User: What is the target, and where is its site?

Advisor: It is phosphatidylethanolamine-binding protein. The site is a largely hydrophobic patch formed by a short helix, a strand and neighbouring loops.

User: The target sequence is MKINALDFGEGDKIPKEYTCDGEGVSPALVWEEVPDGTKSFALIVDDPDIPDIVKKRLGIEKFDHWVLYNIPIDCRAVPRGEKVGLGGFNSSGDTKYTGPCPPDREHRYFFKLYALDTLFDRGPGATSFKLEKLMSGHILATATLIACYERPK

The starting design, a 71-residue minibinder, is QDDDDEEAYFRQWFQFMMLIFPAEFRRFMRKNRENGTFSPESIEEFLEFFIEFFEEFMEEMKKEFDERNKK

This is the structural model for those sequences.
Amino acid sequence: MKINALDFGEGDKIPKEYTCDGEGVSPALVWEEVPDGTKSFALIVDDPDIPDIVKKRLGIEKFDHWVLYNIPIDCRAVPRGEKVGLGGFNSSGDTKYTGPCPPDREHRYFFKLYALDTLFDRGPGATSFKLEKLMSGHILATATLIACYERPK
Amino acid sequence: QDDDDEEAYFRQWFQFMMLIFPAEFRRFMRKNRENGTFSPESIEEFLEFFIEFFEEFMEEMKKEFDERNKK
Repeated sequence: MKINALDFGEGDKIPKEYTCDGEGVSPALVWEEVPDGTKSFALIVDDPDIPDIVKKRLGIEKFDHWVLYNIPIDCRAVPRGEKVGLGGFNSSGDTKYTGPCPPDREHRYFFKLYALDTLFDRGPGATSFKLEKLMSGHILATATLIACYERPK
Repeated sequence: QDDDDEEAYFRQWFQFMMLIFPAEFRRFMRKNRENGTFSPESIEEFLEFFIEFFEEFMEEMKKEFDERNKK
């Protein structure tokens, strides 16, 4: 399974329009090579490079920017500025995409797609922590796109 | 110059903190609603936690800025 962005690739700098230095809309994503038996997808976009003081005081290891789940099996893309499936809470307390806004240095942003053998009988608002627990034992494949961003000085 | 650079660096750290605060406040409100124990004491505890966090955050920002400007 592979996941790609239309406007940037592996290791690229995320264009400003998808960040707090621009419009802050979600990038367009596409995926392919979906395993047989897939019933739904989930997407988690996160940043593990947040400052240590943030990790320590909040008890988190990563900052979630976007949480999607119950993405339909016939779906192969998320259009720019749109969503598919159900939105979960990100680390800003929103169910929408929150653009990269690294406070100190260049951070890595992981666009993690999961192909799942089930649908979850849940409404919107699951956290990434809860979603990861629900996915346990149901993951058929994963795909990851890693991009970076550093705010201009 | 250096003052302008420090202001920009501070602004970026502050903006990140502002992304965190709504989630933390919402978590606090949810906890108090579930426990049925919304009180002046619990509000004081939240404010104290966040002020301490903000102070440590600001100290780290200043340290990072000073290290970047070492000769």

How are edits judged?

Advisor: Each candidate is compared with the parent, the best design so far. All structures and binding outcomes are computed, not measured.

User: Binder Tyr9 grazes target Asp104, and binder Glu24 rests on target Leu58. Characterise p.Tyr9Phe/p.Glu24Lys.

Advisor: Predicted binding is impaired, with no reliable pose. Losing the hydroxyl or reversing the charge could be responsible.

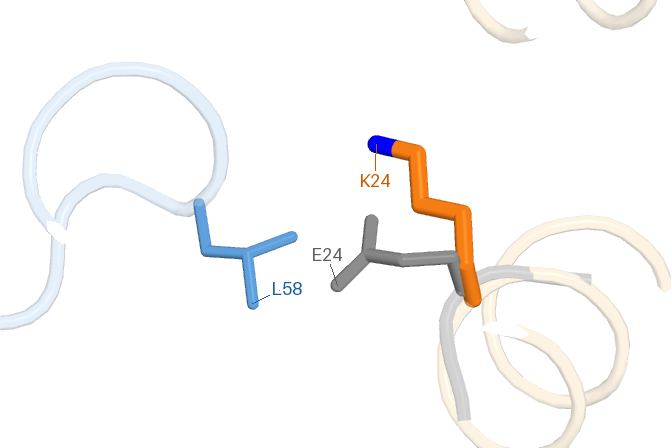
p.Glu24Lys beside target Leu58, with the old side chain gray, the new one orange and target residues blue. Only one of the repeated predictions is pictured each time, with dashes for its possible hydrogen bonds; the text counts only contacts that most of the models share.

User: Binder Arg26 touches target Gly93 and hydrogen-bonds to its backbone. How would p.Arg26Lys change engagement?

Advisor: Modelled engagement is about unchanged, so the parent stays. Lysine keeps both interactions, suggesting either long, basic side chain serves.

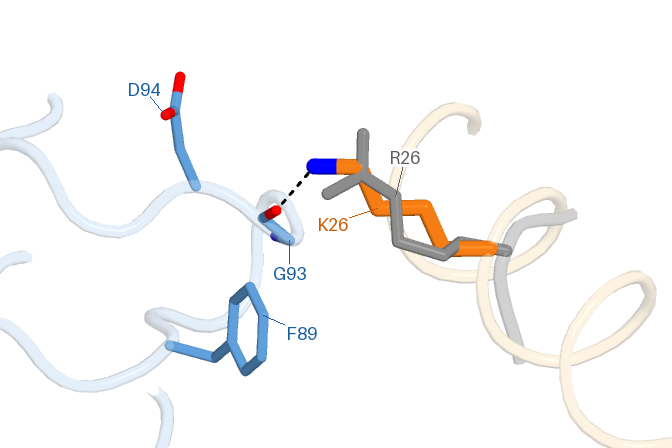
p.Arg26Lys with target Phe89, Gly93 and Asp94.

User: Binder Gln15 hydrogen-bonds to target Arg151, and binder Phe53 covers target Val54, Arg57 and Leu58. Does p.Gln15Ala/p.Phe53Gln gain or lose affinity?

Advisor: It loses much predicted affinity, and its placement is uncertain. Alanine's side chain cannot hydrogen-bond, and glutamine probably covers hydrophobic surface poorly.

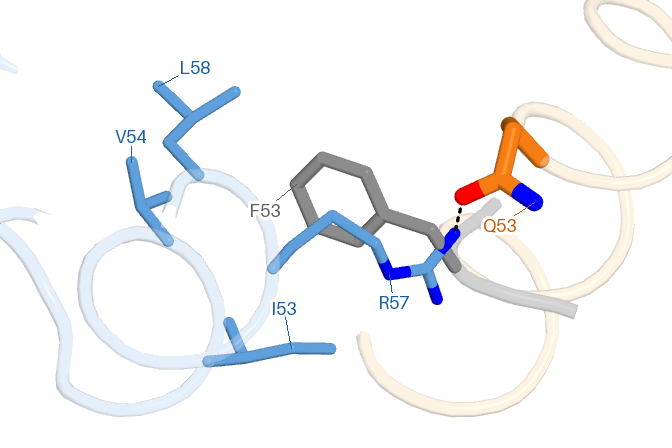
p.Phe53Gln with target Ile53, Val54, Arg57 and Leu58.

User: Binder Glu24 meets target Leu58, and binder Phe57 meets target Val54. Characterise p.Glu24Gln/p.Phe57His.

Advisor: Computed binding is badly impaired, without a dependable pose. Smaller, more polar histidine may suit valine less, though the lost charge could also matter.

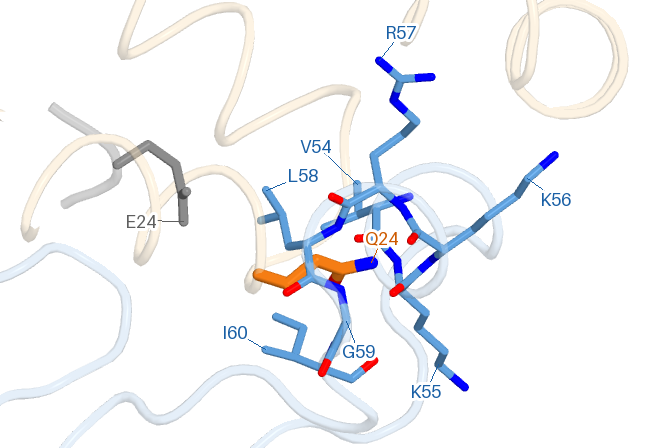
p.Glu24Gln near target Arg57 and Leu58, overlaid on the parent's pose.

User: Binder Gln15 bonds to target Arg151, while binder Glu56 touches target Ile53 and salt-bridges target Arg57. How would p.Gln15Ile/p.Glu56Arg change engagement?

Advisor: Predicted engagement weakens sharply, and no clear pose emerges. Plausibly the two arginines repel, while isoleucine forfeits the hydrogen bond.

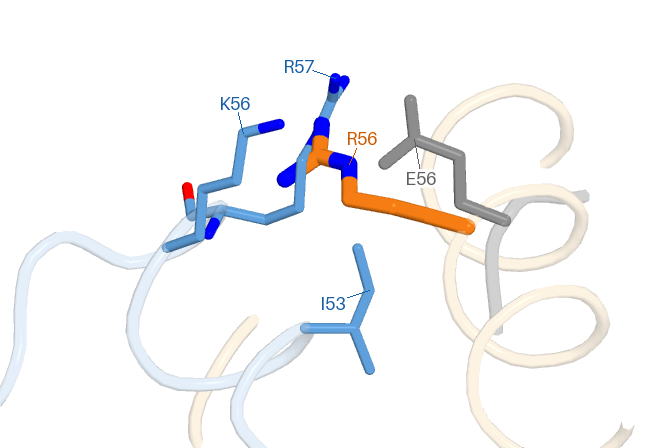
p.Glu56Arg with target Ile53, Lys56 and Arg57, overlaid on the parent's pose.

User: Binder Phe53 and Phe57 both lean on target Val54. Does p.Phe53Glu/p.Phe57Tyr gain or lose affinity?

Advisor: A large loss is expected, with the pose unresolved. Burying glutamate against hydrophobic residues is probably costly, but the edits are not separated here.

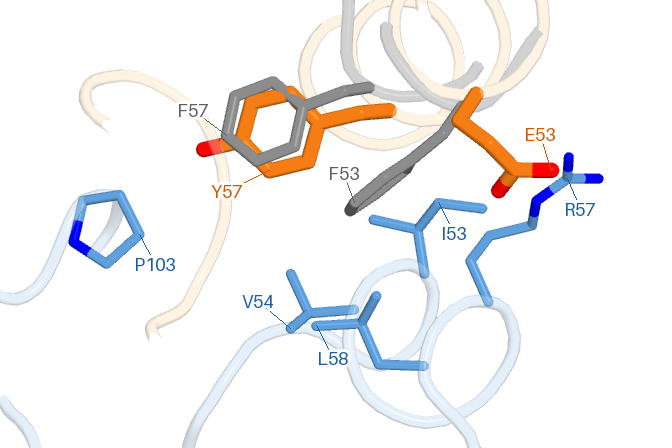
p.Phe53Glu/p.Phe57Tyr near target Val54, Arg57 and Leu58, overlaid on the parent's pose.

User: Binder Phe53 covers the target helix. Binder Arg68 hydrogen-bonds to target Asp104's backbone, near the like-charged target Lys153. Characterise p.Phe53Asp/p.Arg68Tyr.

Advisor: Modelled binding is severely impaired, with no trustworthy placement. Any relief of repulsion seems outweighed by losing the ring, the backbone bond, or both.

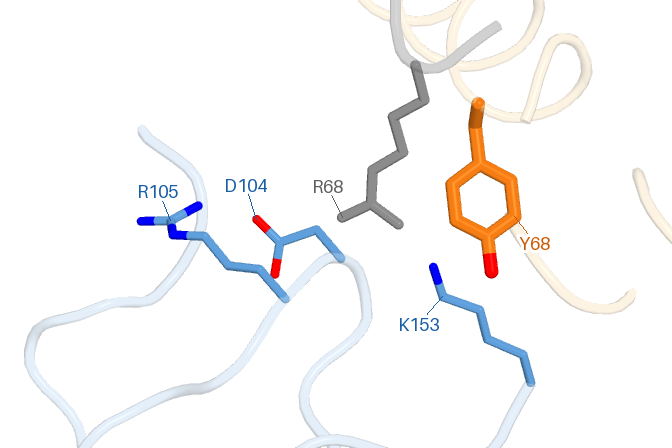
p.Arg68Tyr with target Asp104, Arg105 and Lys153, overlaid on the parent's pose.

User: Binder Phe16 nestles against target Val54, Phe63 and Pro103, and binder Glu56 pairs with target Arg57. How would p.Phe16Met/p.Glu56Lys change engagement?

Advisor: Computed engagement weakens greatly, leaving the pose in doubt. Lysine brings like charges together, and flexible methionine may replace the flat ring poorly.

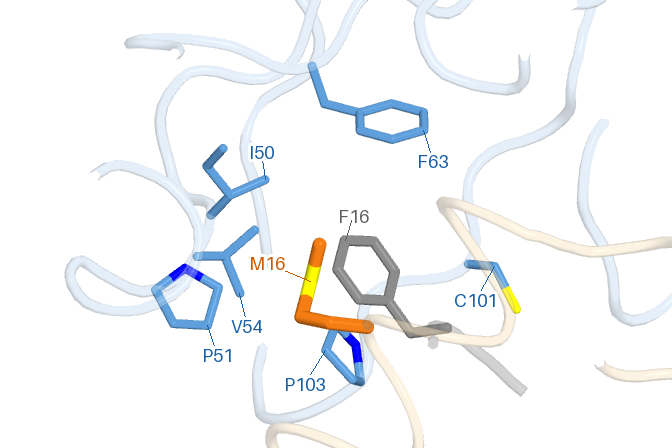
p.Phe16Met among target Val54, Phe63 and Pro103.

User: Binder Glu7 makes no lasting contact, and binder Phe57 touches target Val54. Does p.Glu7Lys/p.Phe57Tyr gain or lose affinity?

Advisor: It gains predicted affinity and becomes the parent. Lys7 also stays clear, while Tyr57 reaches target Ile53, Val54 and Arg57. Nearby, binder Leu19 leaves target Cys101 and binder Ala23 leaves target Ser92. Tyrosine's wider reach may help, though a contribution from Lys7 cannot be excluded. This also points to glutamate as the problem in p.Phe53Glu/p.Phe57Tyr.

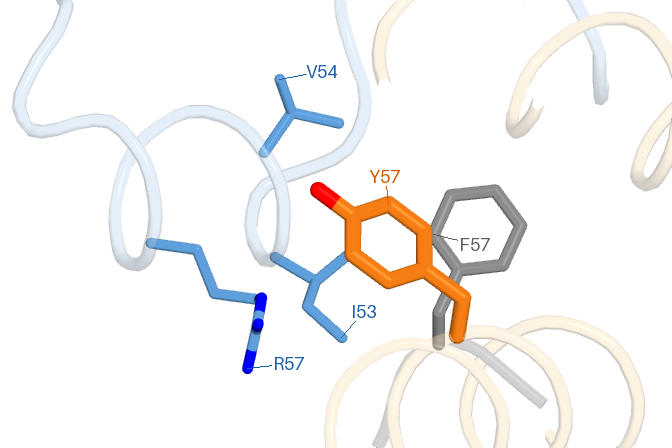
p.Phe57Tyr with target Ile53, Val54 and Arg57.

User: Binder Ala23 now sits against target Leu58. Characterise p.Ala23Gly.

Advisor: Predicted binding is greatly improved, making this the parent. Gly23 forms a backbone-to-backbone hydrogen bond with target Ser92, and binder Phe16 shifts from target Pro51 and Val54 to Ile50 and Phe63. Glycine usually destabilises helices, but removing the methyl probably lets this one approach the target loop more closely.

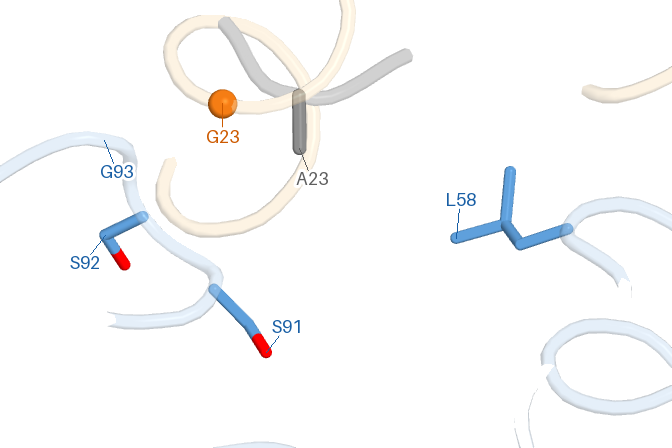
p.Ala23Gly with target Leu58, Ser91, Ser92 and Gly93.

User: Binder Leu19 touches target Thr98, and its backbone bonds to target Ser92. Binder Phe54 has no stable target contact. How would p.Leu19Ile/p.Phe54Tyr change engagement?

Advisor: Modelled engagement weakens drastically, with no convincing pose. Isoleucine's branching may fit poorly, or the added hydroxyl may disturb the binder's own packing.

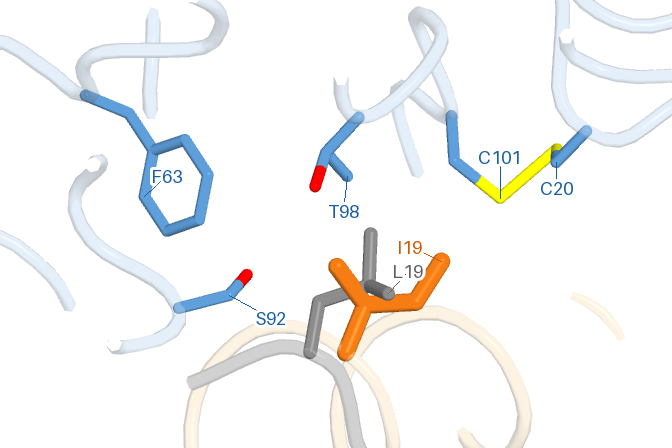
p.Leu19Ile near target Ser92, Thr98 and Cys101.

User: Binder Gln12 touches target Pro103 and Arg151 and hydrogen-bonds to target Pro152's backbone. Binder Glu64 lies near the like-charged target Asp104. Does p.Gln12Tyr/p.Glu64Phe gain or lose affinity?

Advisor: Expected affinity falls steeply, and the placement is unreliable. Losing glutamine's bond may outweigh any relief of repulsion.

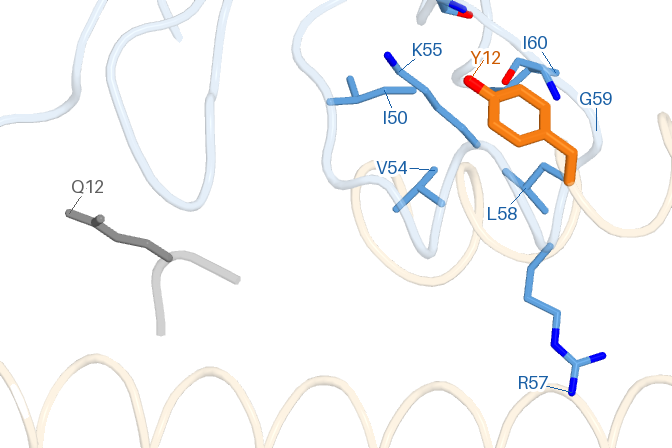
p.Gln12Tyr overlaid on the parent's pose, with target Ile50, Val54, Arg57 and Leu58 drawn.

User: Binder Gln12 bonds to target Pro152, and binder Glu56 bridges to target Arg57. Characterise p.Gln12Tyr/p.Glu56Asp.

Advisor: Computed binding is heavily impaired, without a settled pose. Tyrosine may be too bulky, and aspartate, though still acidic, may be too short.

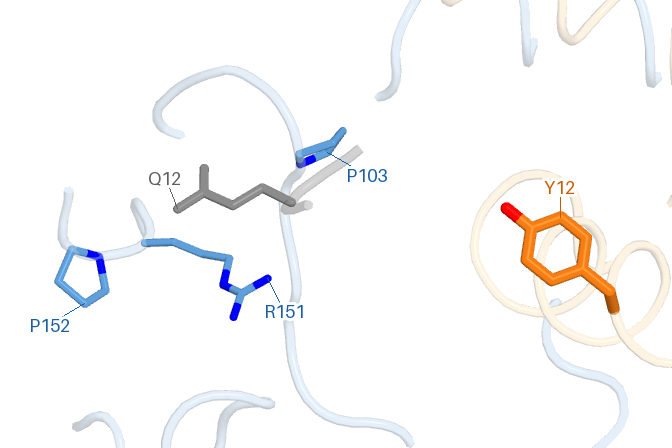
p.Gln12Tyr with target Pro103, Arg151 and Pro152, overlaid on the parent's pose.

User: Binder Glu52 also salt-bridges target Arg57, and binder Gln12 holds target Pro152. How would p.Gln12Phe/p.Glu52Gln change engagement?

Advisor: Predicted engagement is much weaker, and the pose is unclear. A salt bridge and a hydrogen bond are both given up. Rings at binder position 12 fare consistently badly, though always alongside another edit.

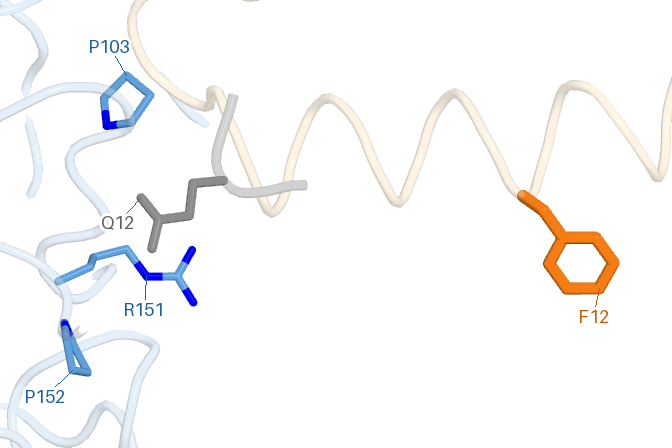
p.Gln12Phe with target Pro103, Arg151 and Pro152, overlaid on the parent's pose.

User: Binder Phe16 contacts target Ile50, Phe63 and Pro103, and binder Phe49 lies against target Arg57. Does p.Phe16Ile/p.Phe49Lys gain or lose affinity?

Advisor: It loses much modelled affinity, and the binder shifts. Ile16 meets target Pro51, Ile53 and Pro103, Lys49 finds no steady partner, and binder Gln12 releases target Arg151 and Pro152. The two rings probably help hold the binder in position.

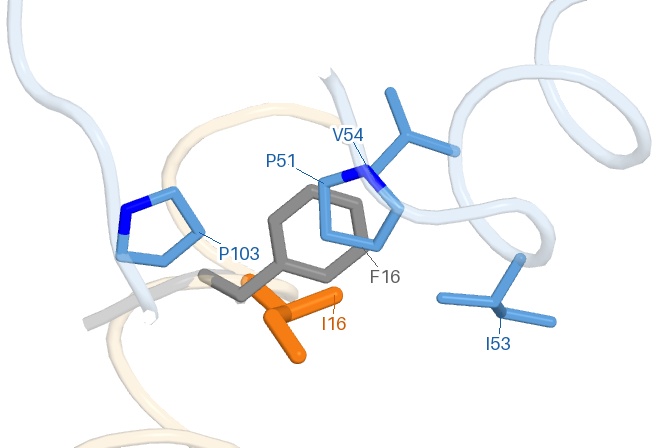
p.Phe16Ile with target Pro51, Ile53, Val54 and Pro103, the parent overlaid on the new pose.

User: Binder Leu19 meets target Ser92 and Thr98, and binder Phe49 meets target Arg57. Characterise p.Leu19Gly/p.Phe49Leu.

Advisor: Predicted binding is strongly impaired. Gly19 only brushes target Ser92, while Leu49 makes a backbone hydrogen bond to target Arg57. Lost packing at either position, or a looser helix, could explain it.

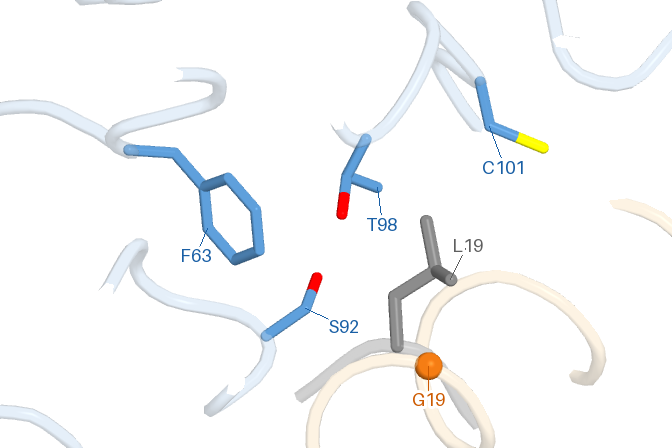
p.Leu19Gly with target Phe63, Ser92, Thr98 and Cys101.

User: Which design is best overall?

Advisor: The one carrying p.Glu7Lys/p.Ala23Gly/p.Phe57Tyr, with a confidently modelled interface and far better predicted binding than the start: QDDDDEKAYFRQWFQFMMLIFPGEFRRFMRKNRENGTFSPESIEEFLEFFIEFFEEYMEEMKKEFDERNKK

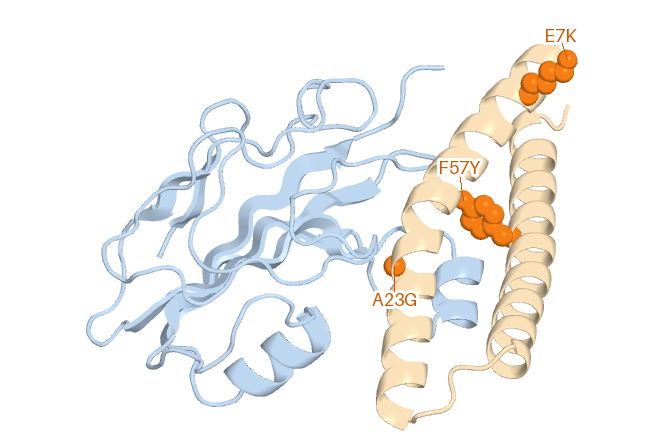
The whole final complex, target pale blue and binder pale orange, with changed side chains as orange spheres.

User: What does this target want from a binder?

Advisor: On the binder's first helix, the predictions favor glycine at 23 and leucine at 19, whose backbones bond to target Ser92. Binder Trp13 and Phe16 supply rings around target Pro103, while binder Gln12 and Gln15 hydrogen-bond to target Pro152 and Arg151. Arginine or lysine at binder position 26 reaches target Gly93.

On the second helix, they favor aromatic Phe49, Phe53 and Tyr57 over target Val54, Arg57 and Leu58, with binder Glu52 and Glu56 countering target Arg57's charge.

Most positions are changed only in pairs, so the cautions are tentative. In the binder, the predictions argue against polar residues at 53, positive charge at 56, rings at 12, and giving up the ring at 16 or 49.